# Mutating an antibody against an AsnC/Lrp regulator

The target is an AsnC/Lrp ligand binding domain-containing transcription regulator from Bacillales.

Target sequence: MEDKKIISEYCTVFNLRDLNRGTTTFILIKTEHCQALVDFCEEAEEVTDLFRISGEFNYLIKVQTASVEELAEFQDSLVHIGPSKSHICLKNILENRVLL

Starting antibody Fv: VH: QVQLVESGGGVVRPGRSLRLSCAASGFSIRNHKMNWVRQAPGKGLEWVAYIRSKGNEIYYRDSVKGRFTISRDDSKNTLYLQMNSLRTEDTAVYYCARNYLHIGEEPFGLAMKLVWGLGTTVTVSS VL: DIVMTQSPLSLSVTPGEPASISCRSSQSLLNKRGNNLLDWYLQKPGHSPQLLIYLASYRDSGVPDRFSGSGSGTEYTLKISRVEAEDVGVYYCMQHLQAQLTFGQGTKLEIK

Computed backbone of the complex, before any changes:
């Protein structure tokens, strides 16, 4: 049984940081503590989206932070949940077609 | 580095007003729940006011309702407490405090930690 | 409002001896996930409060293992197995089950 997921492209955001006063980051997480992550993301106001995905990682978080320092602090708040990979969105090329 | 630095305290007579500021760095106050907590001389900690990041949820302790207003200026990344009709019982050190959410290691669940500023002193005396 | 009651309000301890502080809440602090939303803070003289124990029983990073927390529901305890001079200050329990935070009255710990 192979449930293939399409991990969305990492977007490039140029000058949107000036308009939004911050950055959008996509964080891939692999965790056994699914409810803890869901509970955290529901309360964490930096989080704009949370997806359950298939593959090596089982969650994808879209987070909005004002600075690299705030992003690092957000990553620290989840450091014990499991392995993660973070990718800063550099450009939003297509809106409303979000997968991967 | 996350930092919170309060200012605007001073000595005033009853009935006067003060505005406290809390300058934040290392995070955007728009994205976080923020509090004012005070401590009268020789007394314990007392929560004063709360503002949620989405701007639609503000709470005050009963003794300050109608006199104090919590607000924020996102362009300056600064939290405010406007204190009107000050009374002698409002004399305290005022702390700005941020709710920091994190996943606790054991149990793996939602945890919260207050991140405190340095405090600013308000003295209300006749 | 959730009322938090600490006991004792003052404690004088010989260095190396244990200390115990109780905190009781007017209603259960358990959330629906079974976590106790009760934290312990220490305010050292001249400083802002610092977190010691979160979720009733877990030490914050850098807190010595001589500090331990226990309890559930409405009754909680902070213990210090061997009090040291640096432990002087005022200890507070705090609930955050509600957005309106409430603190215990504080327990002043002094060295004999």
């Amino acid at each position: 049984m192979e449930d293939k997921k399409i991990i969305s492209e990492y977007c490039t955001v140029f000058n949107l940081r000036d308009l939004n006063r911050g950055t959008t980051t996509f964080i891939l997480i692999k965790t056994e503590h699914c409810q803890a992550l869901v509970d955290f993301c529901e309360e964490a106001e930096e989080v704009t989206d949370l997806f359950r995905i298939s593959g090596e990682f089982n969650y994808l978080i879209k987070v909005q932070t004002a600075s690299v320092e705030e992003l690092a602090e957000f990553q620290d708040s989840l450091v014990h949940i499991g392995p993660s990979k973070s990718h800063i969105c550099l450009k939003n090329i297509l809106e409303n077609r979000v997968l991967l | 580095q996350v930092q919170l630095v309060e200012s605007g305290g001073g000595v005033v007579r009853p009935g006067r007003s003060l505005r406290l500021s809390c300058a934040a760095s290392g995070f955007s106050i728009r994205n976080h729940k923020m509090n004012w907590v005070r401590q009268a001389p020789g007394k314990g900690l007392e929560w004063v006011a709360y503002i949620r990041s989405k701007g639609n949820e503000i709470y005050y302790r009963d003794s300050v309702k109608g006199r104090f207003t919590i607000s924020r200026d996102d362009s300056k990344n600064t939290l405010y407490l406007q204190m009107n009709s000050l009374r002698t019982e409002d004399t305290a050190v005022y702390y700005c405090a941020r709710n920091y959410l994190h996943i606790g290691e054991e149990p793996f669940g939602l945890a919260m930690k207050l991140v405190w500023g340095l405090g600013t002193t308000v003295t209300v005396s006749s | 409002d959730i009322v938090m009651t600490q006991s004792p309000l003052s404690l004088s301890v010989t260095p190396g001896e244990p200390a115990s502080i109780s905190c009781r809440s007017s209603q259960s602090l358990l959330n629906k996930r079974g976590n106790n939303l009760l934290d312990w803070y220490l305010q050292k003289p001249g400083h802002s409060p610092q977190l010691l124990i979160y979720l009733a029983s877990y030490r914050d990073s850098g807190v010595p293992d001589r500090f331990s927390g226990s309890g559930s529901g409405t009754e909680y305890t902070l213990k210090i197995s061997r009090v040291e001079a640096e432990d002087v200050g005022v200890y507070y329990c705090m609930q955050h089950l509600q957005a309106q935070l409430t603190f215990g009255q504080g327990t002043k710990l002094e060295i004999k």

Every structure and every effect on binding described here comes from computation, and none from experiment.

## Heavy-chain E105D

What does E105D do in heavy-chain CDR-H3 (numbering each chain sequentially)? Predicted binding is unchanged. Glu105 rests against the target's His80, and the shorter aspartate keeps both that contact and the negative charge. The starting design remains the parent, the best design so far, on which the next mutant is built.

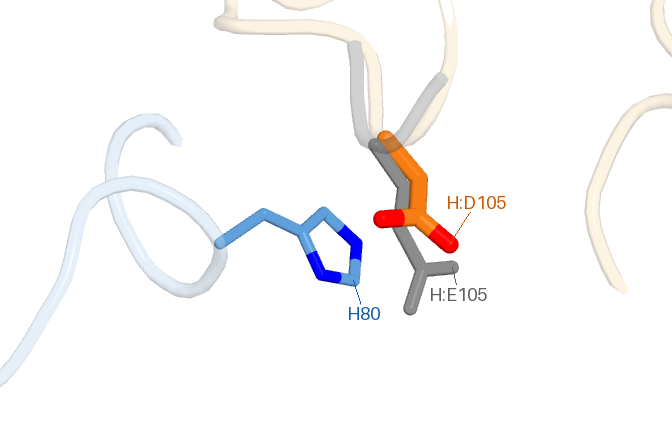
Heavy-chain E105D beside target His80, with the old side chain in gray, the new one in orange and the target in blue. These views use one predicted model apiece and draw its polar contacts as dashes; only those that persist from model to model count as bonds in the text.

## Heavy-chain Y100R and F108Y

How do Y100R and F108Y fare together in CDR-H3? This mutant is predicted to bind worse. In the parent, Tyr100 lies against target Glu73 and Ser77, and Phe108 against target His33 and His80. Both replacements are more polar, but the mutant cannot be placed reliably on the target, so the cause stays unclear.

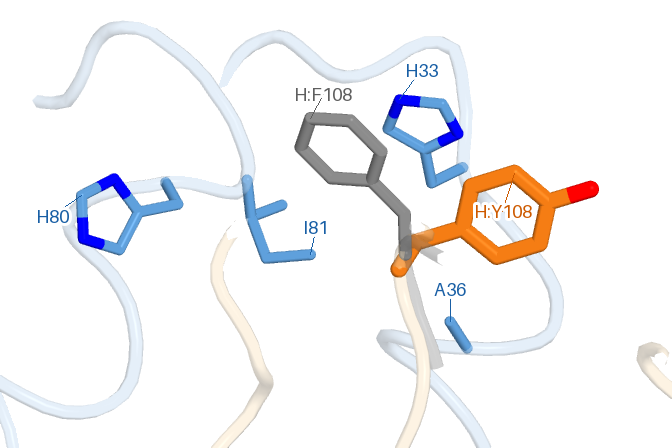
Heavy-chain F108Y with target His33, Ala36, His80 and Ile81.

## Heavy-chain S28D and L101T

What about S28D in CDR-H1 with L101T in CDR-H3? Predicted binding is reduced. The parent's Ser28 backbone hydrogen-bonds to target Glu70, while Leu101 leans on target Phe40 and Glu43. The mutant's binding geometry is uncertain. Aspartate may be repelled by the nearby glutamate, or the small, polar threonine may cover less surface than leucine.

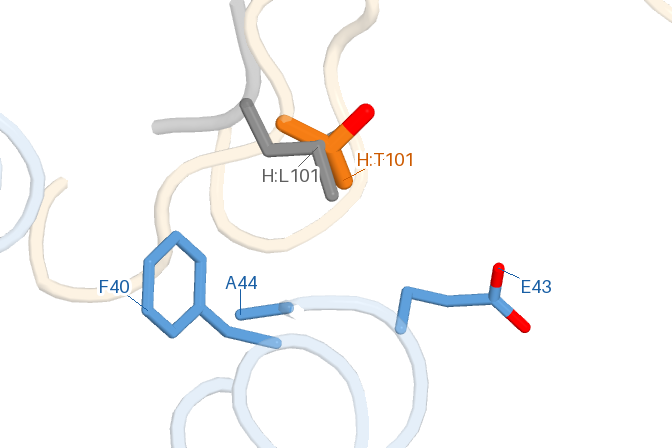
Heavy-chain L101T, overlaid on the parent's pose, near target Phe40, Glu43 and Ala44.

## Heavy-chain G109K

Does adding a side chain to CDR-H3 with G109K matter? Yes, predicted binding is improved, and this mutant becomes the parent.

The contacts do not readily explain why. Lys109, like the glycine, only grazes target Ala36. Heavy-chain Leu101 gains target Ala44, while heavy-chain Tyr100 and Ile103 lose target Glu73 and Leu78, respectively. Perhaps a positive charge suits this acidic surface, or replacing glycine steadies the loop.

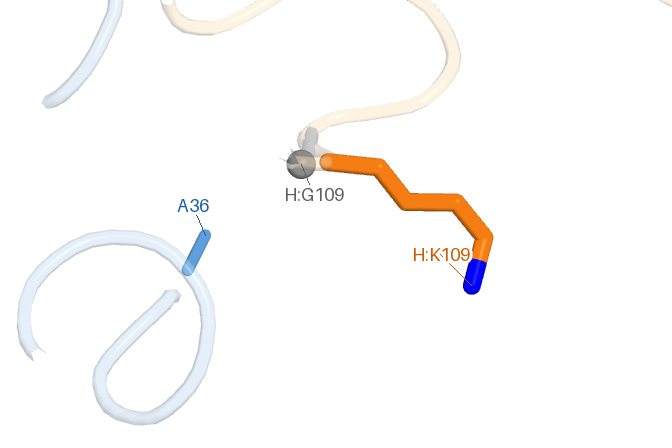
Heavy-chain G109K next to target Ala36.

## Heavy-chain Y100G and light-chain R33E

What happens when heavy-chain Y100G joins light-chain R33E? The pair is expected to hurt badly. In the parent, Tyr100 touches target Ser77, and Arg33 in CDR-L1 lies along target Gln35 and forms a salt bridge with target Asp39. No dependable model of the mutant complex emerges. Facing that aspartate with another acid is a plausible problem, though losing the tyrosine ring could also contribute.

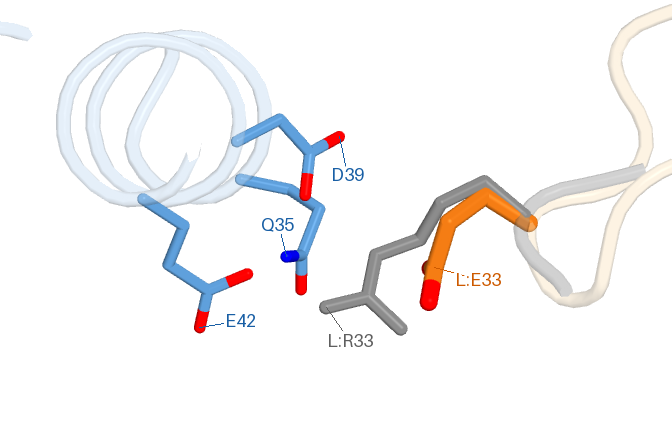
Light-chain R33E, overlaid on the parent's pose, with target Gln35, Asp39 and Glu42.

## Heavy-chain R30T

How does CDR-H1 respond to R30T? Predicted binding stays about the same, so the parent is kept. Arg30 contacts target Ala66 and makes a salt bridge with target Glu70, but it also sits near the target's positively charged Arg21. Threonine merely brushes that arginine. Losing an attraction and a repulsion together may roughly cancel out.

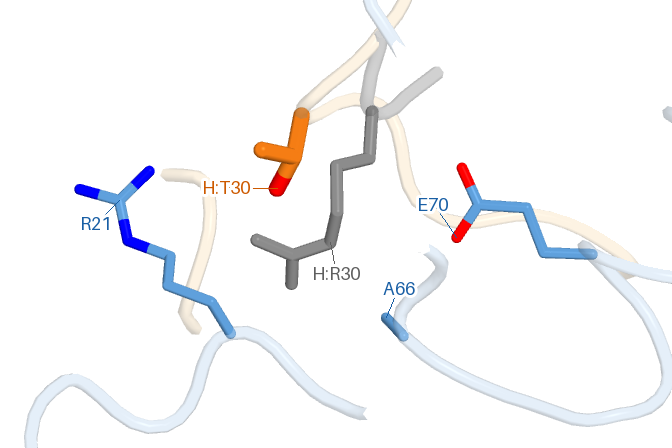
Heavy-chain R30T among target Arg21, Ala66 and Glu70.

## Heavy-chain N31V and R98K

Do N31V in CDR-H1 and R98K in CDR-H3 shift anything? Predicted binding is essentially unchanged, and neither is kept. Val31 still sits against target Glu46 but lacks the asparagine's hydrogen bond to target Glu70. Lys98 preserves the arginine's salt bridge to target Glu73. The hydrogen bond therefore looks dispensable, at least in this pairing.

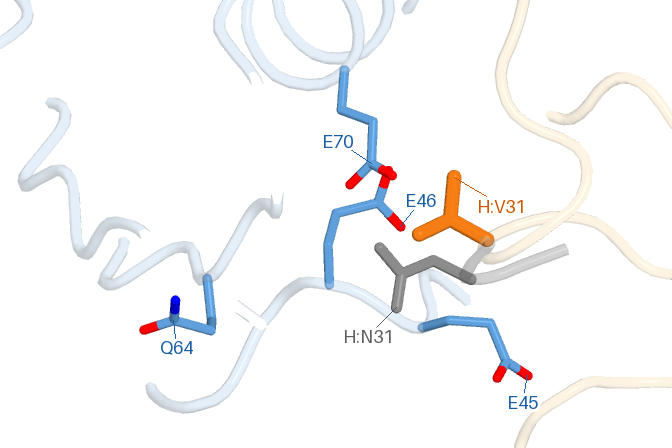
Heavy-chain N31V with target Glu45, Glu46, Gln64 and Glu70.

## Heavy-chain K109A and L110Y

What comes of changing two CDR-H3 neighbors with K109A and L110Y? The mutant is predicted to bind worse. The parent's Lys109 hardly reaches target Ala36, whereas Leu110 nestles against Asp39, Phe40 and Glu43 on a target helix. The new contacts cannot be modelled with confidence. Tyrosine may be too bulky for that spot, and alanine removes a lysine that was predicted to help.

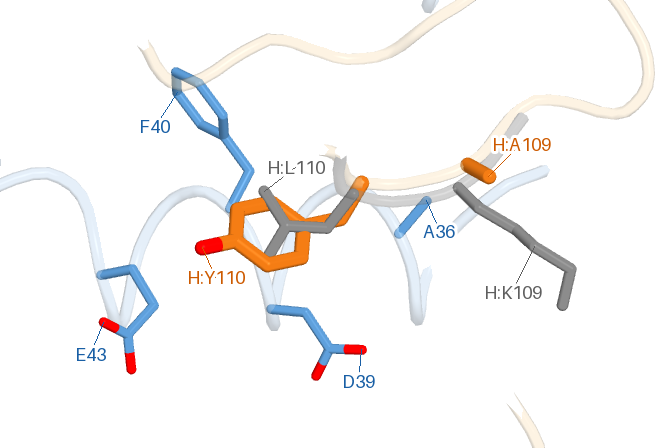
Heavy-chain K109A and L110Y beside target Ala36, Asp39, Phe40 and Glu43.

## Heavy-chain S53K

What does a positive charge in CDR-H2, through S53K, do? It leaves predicted binding about level, and the parent stands. Ser53 touches target Glu45 and hydrogen-bonds to it through both side chain and backbone. Lysine keeps only the backbone bond and lands near target Arg21, a like charge that may offset any attraction to the acidic surface.

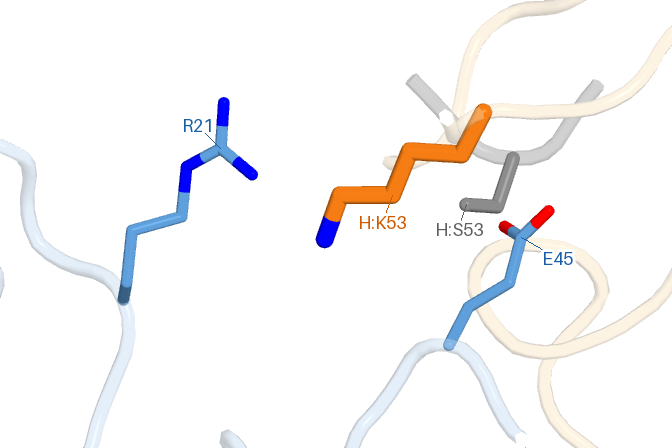
Heavy-chain S53K near target Arg21 and Glu45.

## Heavy-chain N31P

How does proline fare in CDR-H1, as N31P? It is expected to help, and it joins G109K in the parent.

Pro31 keeps the contact with target Glu46 and gives up the hydrogen bond to target Glu70. Elsewhere, light-chain Arg33 gains a salt bridge with target Glu42. Valine made the same local trade without a predicted gain, albeit alongside R98K, so the benefit may come from proline's ring restricting the loop backbone.

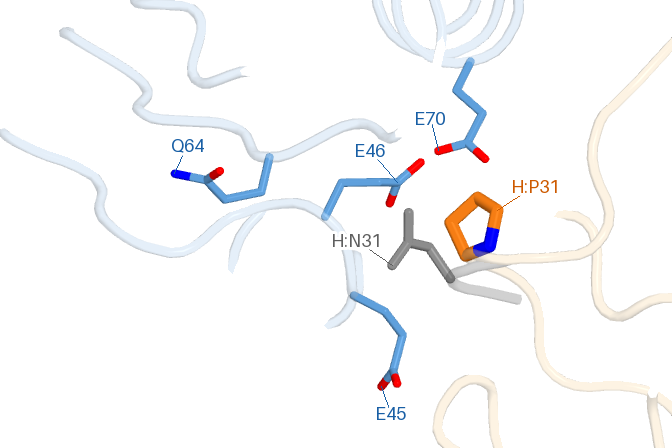
Heavy-chain N31P with target Glu45, Glu46, Gln64 and Glu70.

## Heavy-chain S28F and L101D

What if S28F is combined with L101D? Predicted binding is sharply reduced. In the parent, Ser28 hydrogen-bonds to target Glu70, and Leu101 covers target Phe40, Glu43 and Ala44. The mutant has no trustworthy placement. Aspartate would put a negative charge between an aromatic ring and another acid, which seems costly, but the large phenylalanine at position 28 may share the blame.

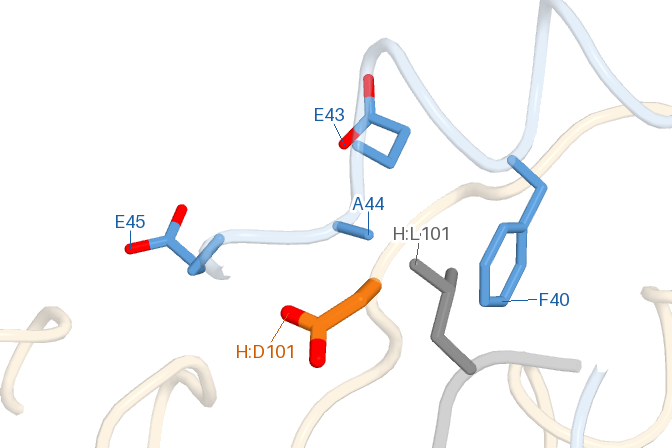
Heavy-chain L101D, overlaid on the parent's pose, with target Phe40, Glu43, Ala44 and Glu45.

## Heavy-chain H32K

What is the effect of H32K in CDR-H1? The mutation is expected to hurt. His32 only skims target Glu46 and Glu73, while lysine forms salt bridges with both, so the local contacts do not explain the result. Light-chain Arg33 does lose its bridge to target Glu42, and stripping water from the lysine may cost more than its new pairings return.

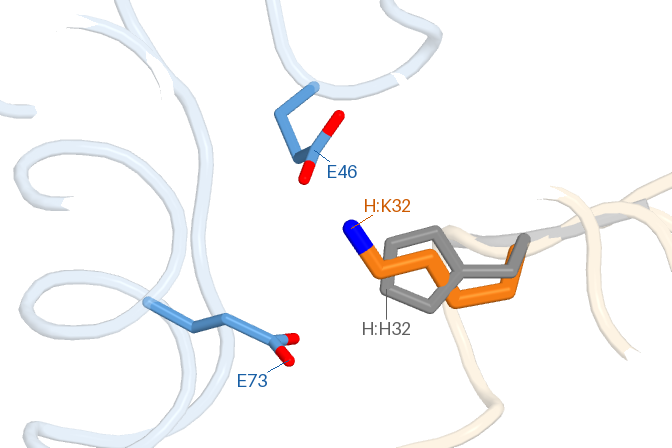
Heavy-chain H32K with target Glu46 and Glu73.

## Heavy-chain L101N and light-chain R33H

How do heavy-chain L101N and light-chain R33H work together? Predicted binding is reduced. Where leucine sat against target Phe40, Glu43 and Ala44, Asn101 makes only glancing contacts. Light-chain His33 hydrogen-bonds to target Asp39, but lacks the arginine's salt bridges to target Asp39 and Glu42 and its contact with target Gln35. Both sites lose interactions, and either could account for the drop.

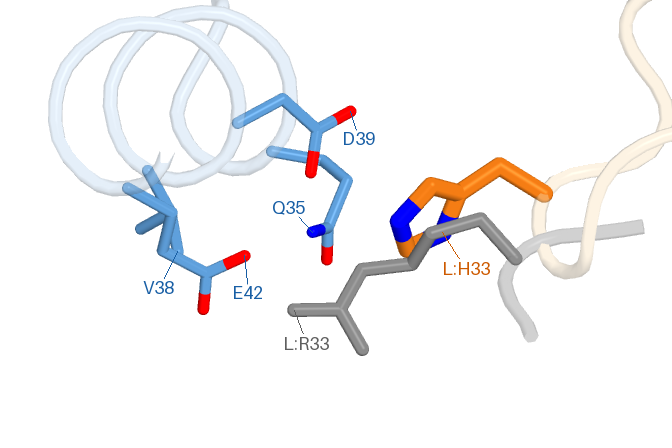
Light-chain R33H beside target Gln35, Val38, Asp39 and Glu42.

## Heavy-chain R52Y and I103V

Where does R52Y in CDR-H2 plus I103V in CDR-H3 lead? This pair is predicted to bind worse than the parent. Tyr52 still touches target Glu45 but cannot make the arginine's salt bridge, although heavy-chain Lys33 picks one up. Val103 retains the isoleucine's contacts with target Ala36, Phe40 and Ile81 and adds Leu78, while its backbone hydrogen bond moves from target His80 to Ser77. The lost charge is a reasonable suspect, but neither mutation is tested alone.

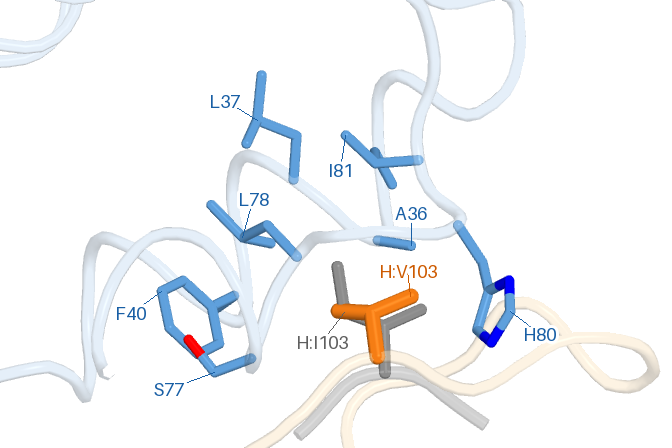
Heavy-chain I103V among target Ala36, Phe40, Ser77, Leu78, His80 and Ile81.

## Heavy-chain L110H

What does the single CDR-H3 mutation L110H do? Predicted binding is greatly reduced. Leu110 lies against target Asp39, Phe40 and Glu43, and with histidine there the complex has no reliable arrangement. This position probably needs an aliphatic side chain beside the target's phenylalanine, and a rigid ring with polar atoms is a poor substitute. That reading also fits the mutant containing L110Y.

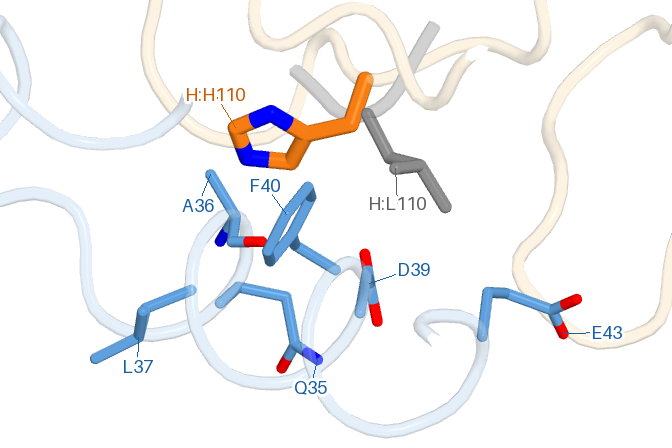
Heavy-chain L110H, overlaid on the parent's pose, near target Ala36, Asp39, Phe40 and Glu43.

## Heavy-chain R98E

Does reversing a charge with R98E matter? Predicted binding is about unchanged, and arginine stays. Although Arg98 forms a salt bridge with target Glu73 in the starting design, it has no persistent target contact in the current parent, and neither does the glutamate. A bridge that comes and goes between models may contribute little.

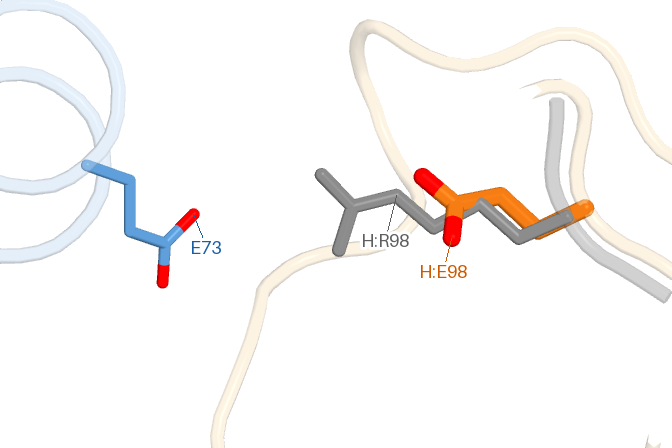
Heavy-chain R98E with target Glu73.

## Heavy-chain L101F and F108V

What happens when L101F enlarges one CDR-H3 side chain and F108V shrinks another? The mutant is predicted to bind better and becomes the parent.

Of the leucine's partners, Phe101 keeps target Glu43 but not Phe40 or Ala44. Val108 stays against target His33 and trades target His80 for Ile81, while heavy-chain Ile103 now rests on target His80. The loop may fit better with its nonpolar bulk redistributed, though neither mutation can be credited separately.

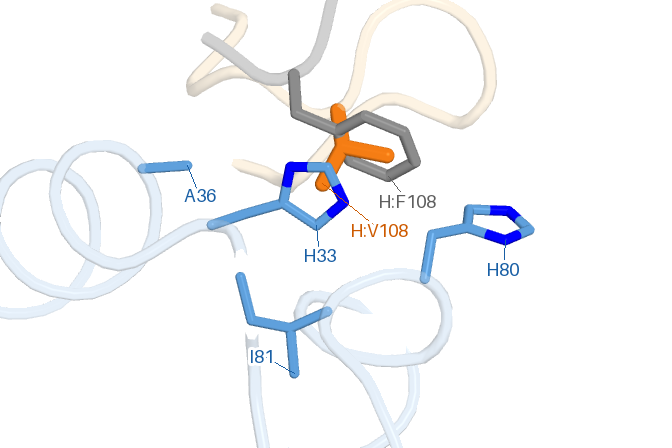
Heavy-chain F108V with target His33, Ala36, His80 and Ile81.

## Heavy-chain H32N

How does H32N fare in CDR-H1? It is expected to hurt, so histidine stays. In this parent, His32 hydrogen-bonds to target Glu73, whereas asparagine makes no lasting target contact. The smaller side chain may fall short. Since the longer lysine is also disfavored, histidine's shape probably matters as well as its reach.

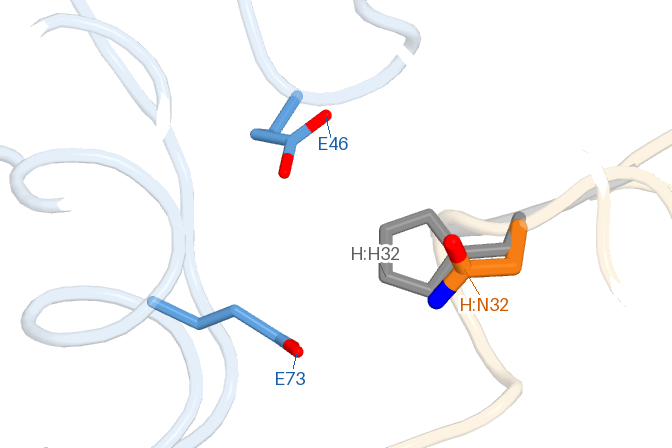
Heavy-chain H32N with target Glu46 and Glu73.

## What this target wants from a binder

The best design carries heavy-chain N31P, L101F, F108V and G109K, and is predicted to bind far better than the start.

Its sequence: VH: QVQLVESGGGVVRPGRSLRLSCAASGFSIRPHKMNWVRQAPGKGLEWVAYIRSKGNEIYYRDSVKGRFTISRDDSKNTLYLQMNSLRTEDTAVYYCARNYFHIGEEPVKLAMKLVWGLGTTVTVSS VL: DIVMTQSPLSLSVTPGEPASISCRSSQSLLNKRGNNLLDWYLQKPGHSPQLLIYLASYRDSGVPDRFSGSGSGTEYTLKISRVEAEDVGVYYCMQHLQAQLTFGQGTKLEIK

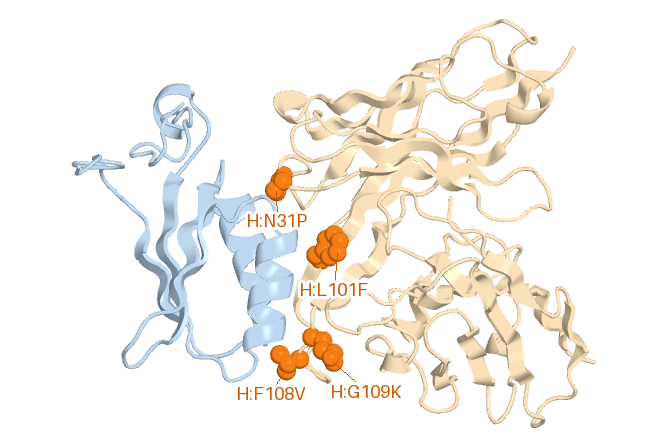
The final complex, with the target in pale blue, the antibody in pale orange and the side chains that differ from the start as orange spheres.

The predictions favor nonpolar CDR-H3 side chains against the target's helices and neighboring loops. Heavy-chain Ile103 and Leu110 meet target Phe40, and the case for leucine at 110 is especially strong. Heavy-chain Phe101 and Val108 are the preferred pairing at their positions. Every mutant with a polar residue at 101 fares worse, though each carries a second mutation.

Around this core, the predictions favor positive partners for the target's acids: light-chain Arg33 for Asp39, heavy-chain Lys33 for Glu43 and Glu45, and heavy-chain Arg52 for Glu45. That evidence comes from modelled contacts and double mutants. Single mutants support heavy-chain Pro31, His32 and Lys109, while the substitutions tried at heavy-chain positions 30, 53, 98 and 105 make little difference.

The predictions argue against making the nonpolar core polar, placing acids opposite the target's acids, and assuming that every added salt bridge pays. Heavy-chain Lys32 forms new bridges and is expected to hurt, while heavy-chain Lys109 forms none and is expected to help.